Researcher: A tyrosine on one of the target's strands offers a binder both an aromatic ring and a hydroxyl. The target is TPD1 protein homolog 1-like, from Pentapetalae: MNRIGGECSKDDVAIYQGPTEPLPDGVPTYTVQILNVCASDCSISDIHVSCGWFSSARLVNPSVFRRIYYDDCLVNDGNALGPGDGISFQYANSFPYPLSVSAVSC

The starting binder is a nanobody, numbered sequentially along its chain: QVQLQESGGGLVQAGGSLRLSCVASGRTVSEMLMVWFRQAPGKERKFVAAIYEERIHYAESVKGRFTISRDNAKNTVHLQMNSLKPEDTAVYYCHSFTFDTEEEYWGKGTQVTVSS

Here is the predicted structure of the unmutated complex.
């Protein structure tokens, strides 16, 4: 493997999203799990996610996930996820946002 | 609550194969993010492979050699490990993430030892 020794890319961050119990008023909810899938001891920080006009009818902890610009959401307040670590949150919206990793720092 | 039990570990020579199984109870494997991690002595626990719905991810070091799969009828996730190398020696852990409760569950681990 050519990436041993701390090189990483946005492909080393995986996003999984599934529906969960809607709010009492019927607004759908979704759980997002973001996982560092690097196996070479990569610590991955400054993770940005393409998120459109991300907005949630229920509060999402802004240190976990927040929109900082149009189509630019920040994960974990920019702090590193270690190899195999994950972070999750739930949001409420009438549709699931398409979320993809746009940038990372190694 | 979800319970996970791994099996299929053992001692094998380099170049050999093993098939790990993780049987879940309390919840169906198709509804959870299922992950294999491994931990070599003195090392941090490291990601190996994950499966959720049709989405599968592998650590770069195992791509082409390991295959994760799901058997819904037996509520089991498998890790087929081929072309094993001594550096694959580790305790392999099954891990699940439950989307509606955001709960994580871990199995007890199964030892895989690859001799040269």
């Amino acid at each position: 493997m050519n990436r041993i020794g701390g090189e990483c890319s946005k492909d080393d961050v995986a996003i999984y999203q599934g529906p969960t119990e809607p709010l009492p008023d019927g607004v759908p909810t979704y759980t997002v799990q973001i996982l560092n899938v690097c196996a070479s001891d990569c610590s991955i920080s400054d993770i940005h996610v393409s998120c459109g006009w991300f907005s949630s009818a229920r509060l999402v902890n802004p240190s976990v996930f927040r929109r900082i610009y149009y189509d630019d959401c920040l994960v974990n307040d920019g702090n590193a996820l270690g190899p195999g670590d994950g972070i999750s949150f739930q949001y409420a919206n009438s549709f699931p946002y398409p979320l993809s990793v746009s940038a990372v720092s190694c | 609550q979800v319970q996970l039990q791994e099996s299929g570990g053992g001692l094998v020579q380099a170049g050999g194969s093993l098939r790990l199984s993780c049987v879940a109870s309390g919840r169906t494997v198709s509804e959870m993010l299922m992950v294999w991690f491994r931990q070599a002595p003195g090392k941090e626990r490291k990601f190996v492979a994950a499966i959720y719905e049709e989405r599968i991810h592998y650590a770069e070091s195992v791509k082409g050699r390991f295959t994760i799969s799901r058997d819904n009828a037996k509520n089991t996730v498998h890790l087929q490990m081929n072309s094993l190398k001594p550096e694959d020696t580790a305790v392999y852990y099954c891990h699940s993430f439950t989307f509606d409760t955001e709960e994580e569950y871990w199995g007890k681990g199964t030892q895989v030892t690859v001799s040269s």

Modeller: The structures here are computed, so every effect on binding is a prediction too. The binder's CDR1 and CDR2 loops meet that tyrosine, target Tyr16, while CDR3 reaches across to target Thr31, Ser88 and Gln90. Each step is compared with the working design, the best so far.

Researcher: Do L33R in CDR1 and A50P in CDR2 make this binder stickier?

Modeller: No, far less sticky by prediction, with no reliable pose. Binder Leu33 rests against target Tyr16 and Gln33, and Ala50 grazes Tyr16. Arginine may bury a charge there, and proline may distort the backbone.

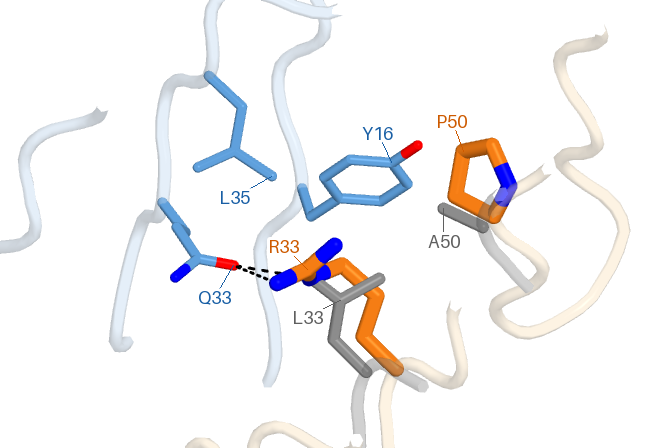
L33R and A50P near target Tyr16, Gln33 and Leu35, with old side chains gray, new ones orange and the target blue. Throughout, dashed lines are the polar contacts of just the one model drawn; the text follows the consensus of the predictions, so the two can differ.

Researcher: Does the variant with L33A and, in CDR3, F97M lose affinity?

Modeller: Yes, predicted affinity falls sharply, and the pose becomes uncertain. Binder Phe97 lies on target Thr31, Gln33 and Ser88. Losing its ring while shortening Leu33 probably leaves target Gln33 poorly covered.

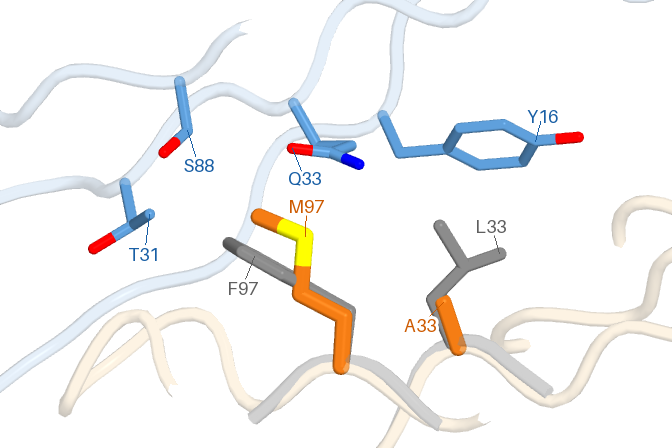
F97M and L33A overlaid near target Tyr16, Thr31, Gln33 and Ser88.

Researcher: What happens to binding with V29I, F97W and E102V?

Modeller: It likely goes far down, and no dependable pose emerges. Binder Val29 has no lasting target contact. Tryptophan may overfill Phe97's space, and valine cannot make Glu102's hydrogen bond to target Ser88.

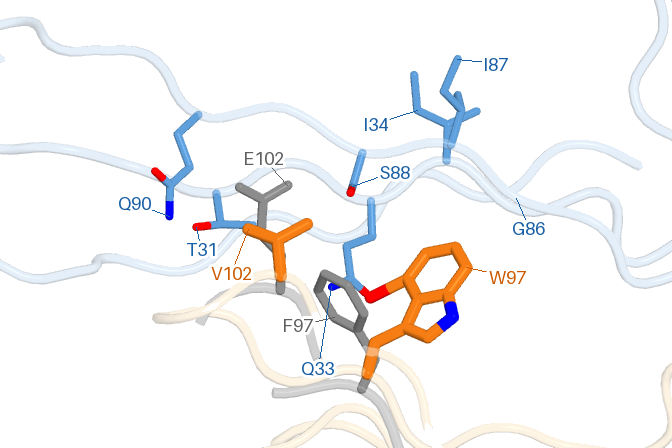
F97W and E102V near target Thr31, Gln33, Ser88 and Gln90.

Researcher: Does R55Q in CDR2 make the binder stickier?

Modeller: Yes, it is predicted to be stickier. Binder Arg55 hydrogen-bonds to the backbone of target Gln17, whereas glutamine settles against Tyr16. A shorter, neutral side chain may fit more easily beside that ring. R55Q enters the working design.

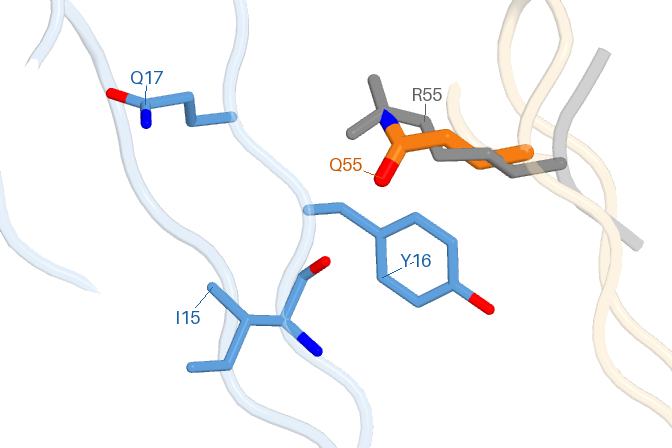
R55Q near target Ile15, Tyr16 and Gln17.

Researcher: Does the variant with Y52K in CDR2 and E102T lose affinity?

Modeller: Yes, some predicted affinity is lost. Binder Tyr52 covers target Tyr16 and Gly18, while lysine keeps Tyr16 and trades Gly18 for a hydrogen bond to Gln17's backbone. Thr102 drops the bond to target Ser88. Binder Phe99 gains a backbone bond to target Thr20, apparently too little to compensate.

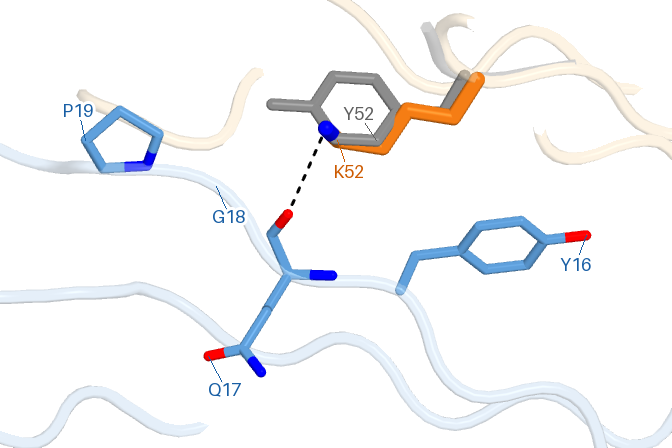
Y52K near target Tyr16, Gln17 and Gly18.

Researcher: What happens to binding with L33I alone?

Modeller: It likely goes far down. Isoleucine still touches target Tyr16 and Gln33, though binder Tyr52 loses target Gly18. The contacts hardly explain so large a drop. Perhaps branching closer to the backbone disturbs the neighbouring side chains.

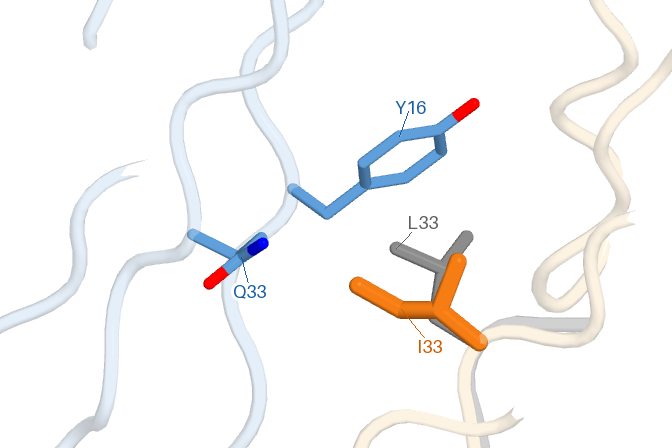
L33I near target Tyr16 and Gln33.

Researcher: Do H57N in CDR2 and E102M make the binder stickier?

Modeller: Yes, stickier in the prediction. Binder Asn57 keeps histidine's hydrogen bond to target Tyr16 but sheds its packing on Ala14 and Tyr16. Met102 replaces a charged group with a flexible, nonpolar one that spans target Thr31, Ser88, Phe89 and Gln90. That coverage may outweigh losing the Ser88 bond and binder Asp100's contact with target Thr20. Both mutations carry forward, and neither can be credited alone.

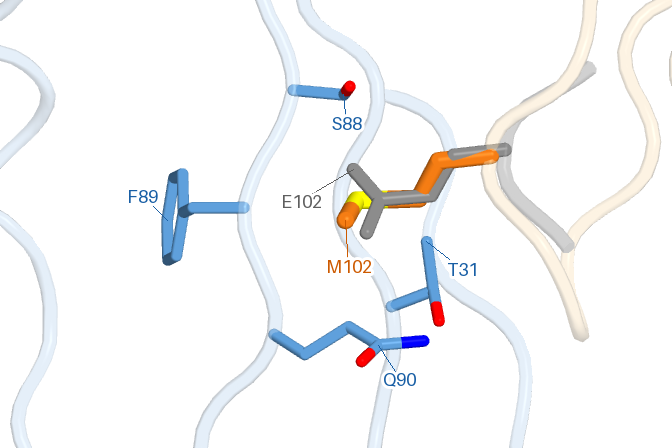
E102M near target Thr31, Ser88, Phe89 and Gln90.

Researcher: Does the variant with F97L and F99L lose affinity?

Modeller: Yes, heavily by prediction, and its placement is unresolved. Binder Phe99 covers target Tyr16, Gln17, Gly18 and Thr31, with backbone hydrogen bonds to Thr31 and Gln90. Leucines stay hydrophobic, but may cover these strands less well than flat rings.

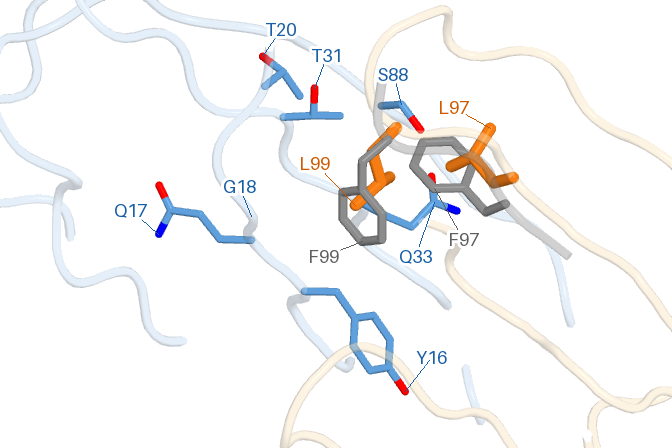
F97L and F99L near target Tyr16, Gly18, Thr31 and Ser88.

Researcher: What happens to binding with L33I and Y52L?

Modeller: It likely drops steeply. Both new side chains touch target Tyr16, but Leu52 misses Gly18. L33I alone is already costly in the predictions, so Y52L's share is unclear.

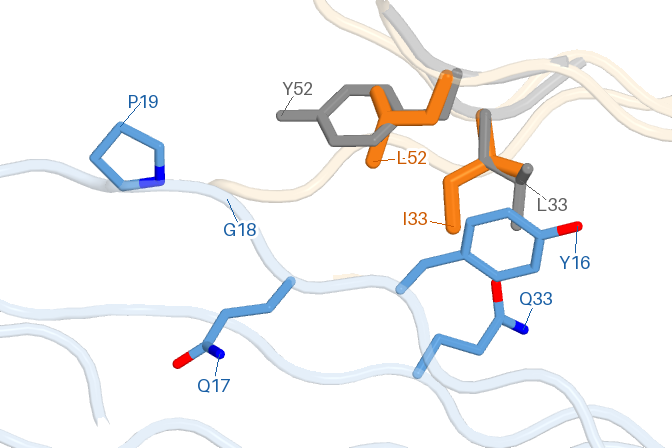
Y52L and L33I near target Tyr16, Gly18 and Gln33.

Researcher: Do L33W, Y52I and F99A make the binder stickier?

Modeller: No, it is expected to be far less sticky, and no convincing pose remains. All the replaced residues border target Tyr16. Tryptophan may crowd it, while isoleucine and alanine remove the rings beside it.

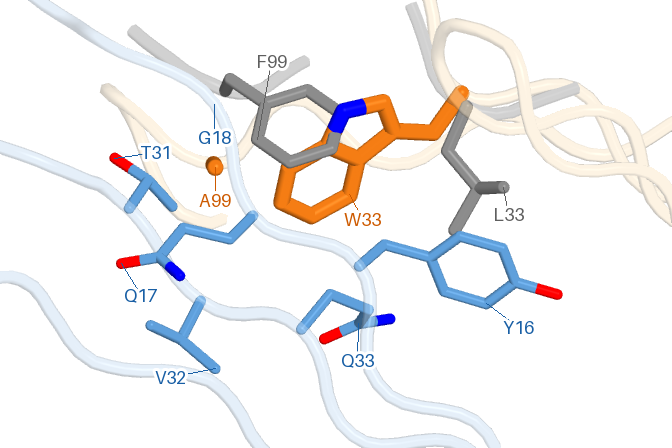
F99A and L33W overlaid near target Tyr16, Thr31 and Gln33.

Researcher: Does the variant with A50V, F97S and F99I lose affinity?

Modeller: Yes, the computed loss is large, and the pose is in doubt. Valine adds bulk near target Tyr16, while serine and isoleucine probably cannot replace the rings over target Thr31.

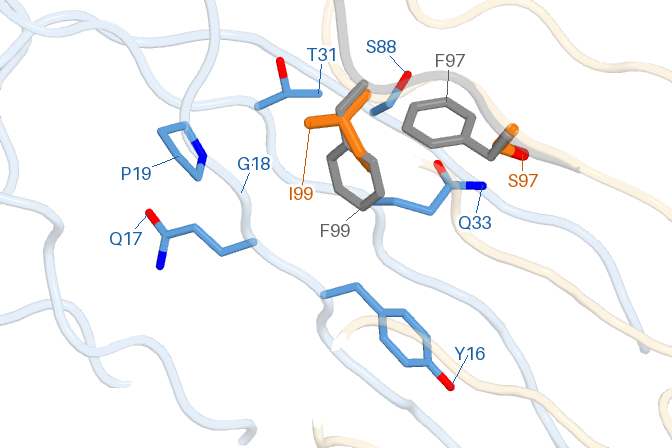
F99I and F97S overlaid near target Tyr16, Thr31, Gln33 and Ser88.

Researcher: What happens to binding with T98G, M102E and E104W, all in CDR3?

Modeller: It likely falls a long way. Binder position 98 stays off the target, and Glu102 loses methionine's contacts. Trp104 reaches target Leu35 and Gly86, bonding to the latter's backbone. However, the binder shifts, breaking Lys46's salt bridge to target Asp41, Phe47's contact with Leu35 and Phe97's with Thr31. The new contacts seem to come at the expense of the existing fit.

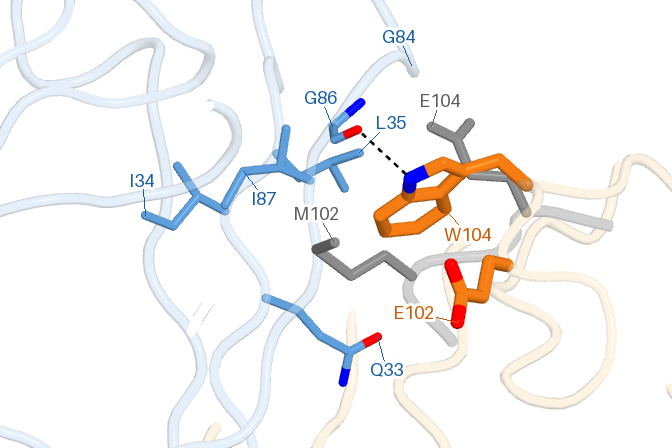
E104W and M102E near target Leu35 and Gly86, with the old binder laid onto the new pose.

Researcher: Do Q55W and F99L make the binder stickier?

Modeller: No, predicted binding is far weaker, without a trustworthy pose. Binder Gln55 now bonds to target Ile15's backbone as well as touching Tyr16. Tryptophan may not fit there, and losing Phe99's ring could equally be responsible.

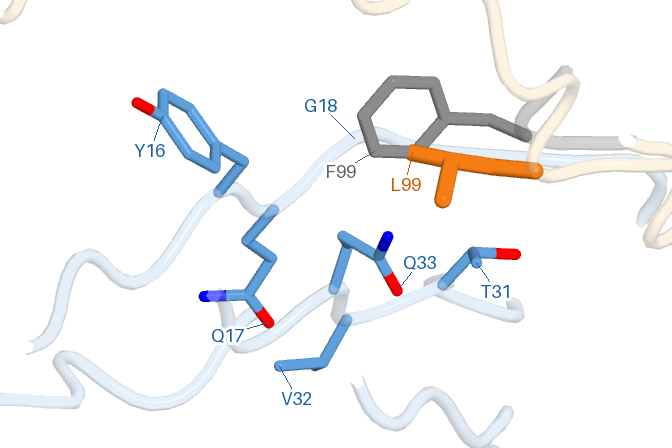
F99L overlaid near target Tyr16, Gln17, Gly18 and Thr31.

Researcher: Does the variant with L33M and Y52W lose affinity?

Modeller: Yes, a great deal in the model. Met33 keeps leucine's partners, and Trp52 trades target Gly18 for a bond to Gln17's backbone. Binder Phe97, Asp100 and Met102 lose contacts with target Ser88, Gln90 and Phe89 respectively, suggesting that changes beside Tyr16 can unseat CDR3.

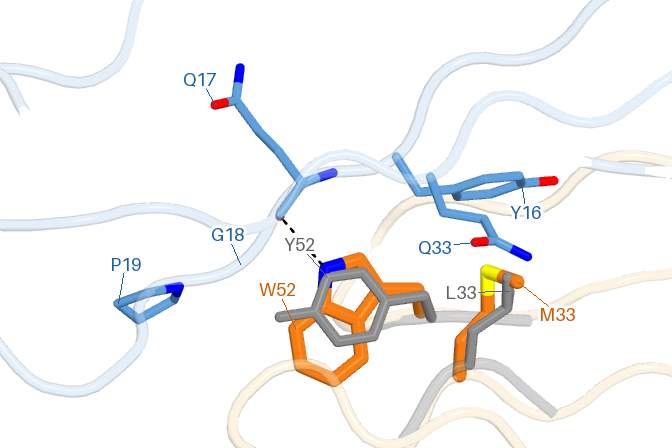
Y52W and L33M near target Tyr16, Gln17, Gly18 and Gln33.

Researcher: What happens to binding with Q55W, F97T and F99N?

Modeller: It likely goes far down, leaving the pose undetermined. Small polar side chains probably cannot supply the phenylalanines' broad packing around target Thr31, though Trp55 may contribute to the loss.

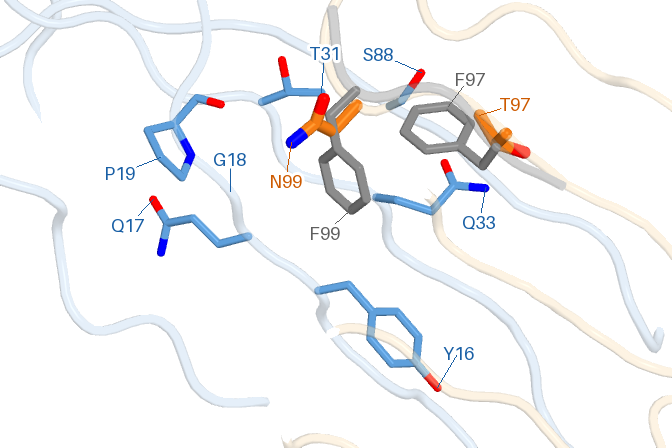
F99N and F97T overlaid near target Tyr16, Thr31, Gln33 and Ser88.

Researcher: Does T98G alone make the binder stickier?

Modeller: No, it is predicted to be about equally sticky, and Thr98 stays. Neither side of this swap makes lasting target contact. That points to M102E, E104W or their combination with it for the earlier drop.

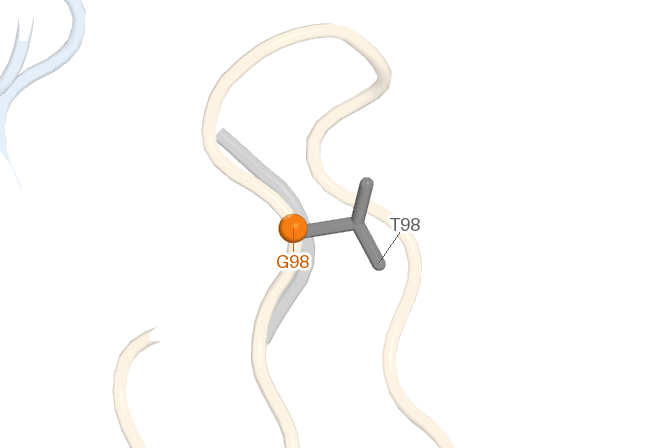
T98G, with no target residue close enough to draw.

Researcher: Does the variant with N57T and M102A lose affinity?

Modeller: No, predicted affinity is roughly preserved. Binder Thr57 keeps the bond to target Tyr16 and adds packing on Val37, while Ala102 only brushes the surface methionine covered. Smaller contacts come and go elsewhere. Gains and losses may cancel, and the working design is unchanged.

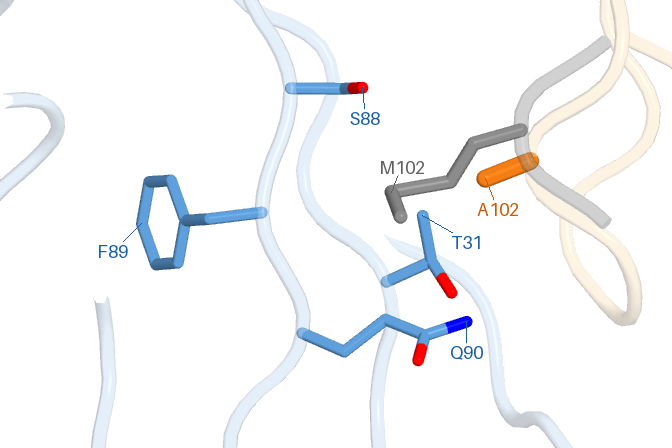
M102A near target Thr31, Ser88, Phe89 and Gln90.

Researcher: What happens to binding with N57T, T98N and E104T?

Modeller: It likely goes up, and all three are kept. Threonine's hydroxyl can bond to target Tyr16 while its methyl meets Val37, this time with binder Met102 retained. Binder Asn98 and Thr104 make no steady target contact, though indirect effects remain possible.

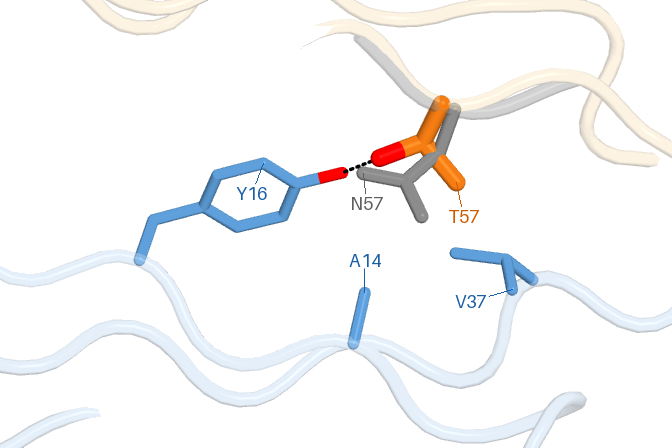
N57T near target Ala14, Tyr16 and Val37.

Researcher: Which design is best overall?

Modeller: That one, carrying R55Q, H57T, T98N, E102M and E104T. It has a confidently modelled interface and far better predicted binding than the start: QVQLQESGGGLVQAGGSLRLSCVASGRTVSEMLMVWFRQAPGKERKFVAAIYEEQITYAESVKGRFTISRDNAKNTVHLQMNSLKPEDTAVYYCHSFNFDTMETYWGKGTQVTVSS

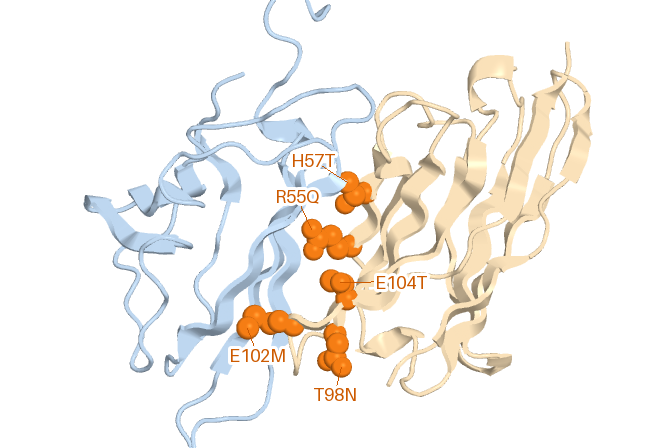
The final complex, with the target pale blue, the binder pale orange and side chains that differ from the start as orange spheres.

Researcher: What does this target want from a binder?

Modeller: The predictions favor surrounding target Tyr16 with leucine at binder position 33, tyrosine at 52, neutral glutamine at 55 and a small hydrogen-bonding side chain at 57, where threonine also reaches target Val37. In CDR3 they favor phenylalanines at 97 and 99 over target Thr31, and methionine at 102 across Ser88 to Gln90. The binder's framework adds Phe47 on target Leu35 and Val37, and Lys46 paired with target Asp41.

They argue against even the conservative L33I, and against replacing binder Tyr52, Phe97 or Phe99, although those were only changed alongside other mutations. Every variant that adds a tryptophan is also predicted to bind far worse, so close fit appears to matter more than bulk.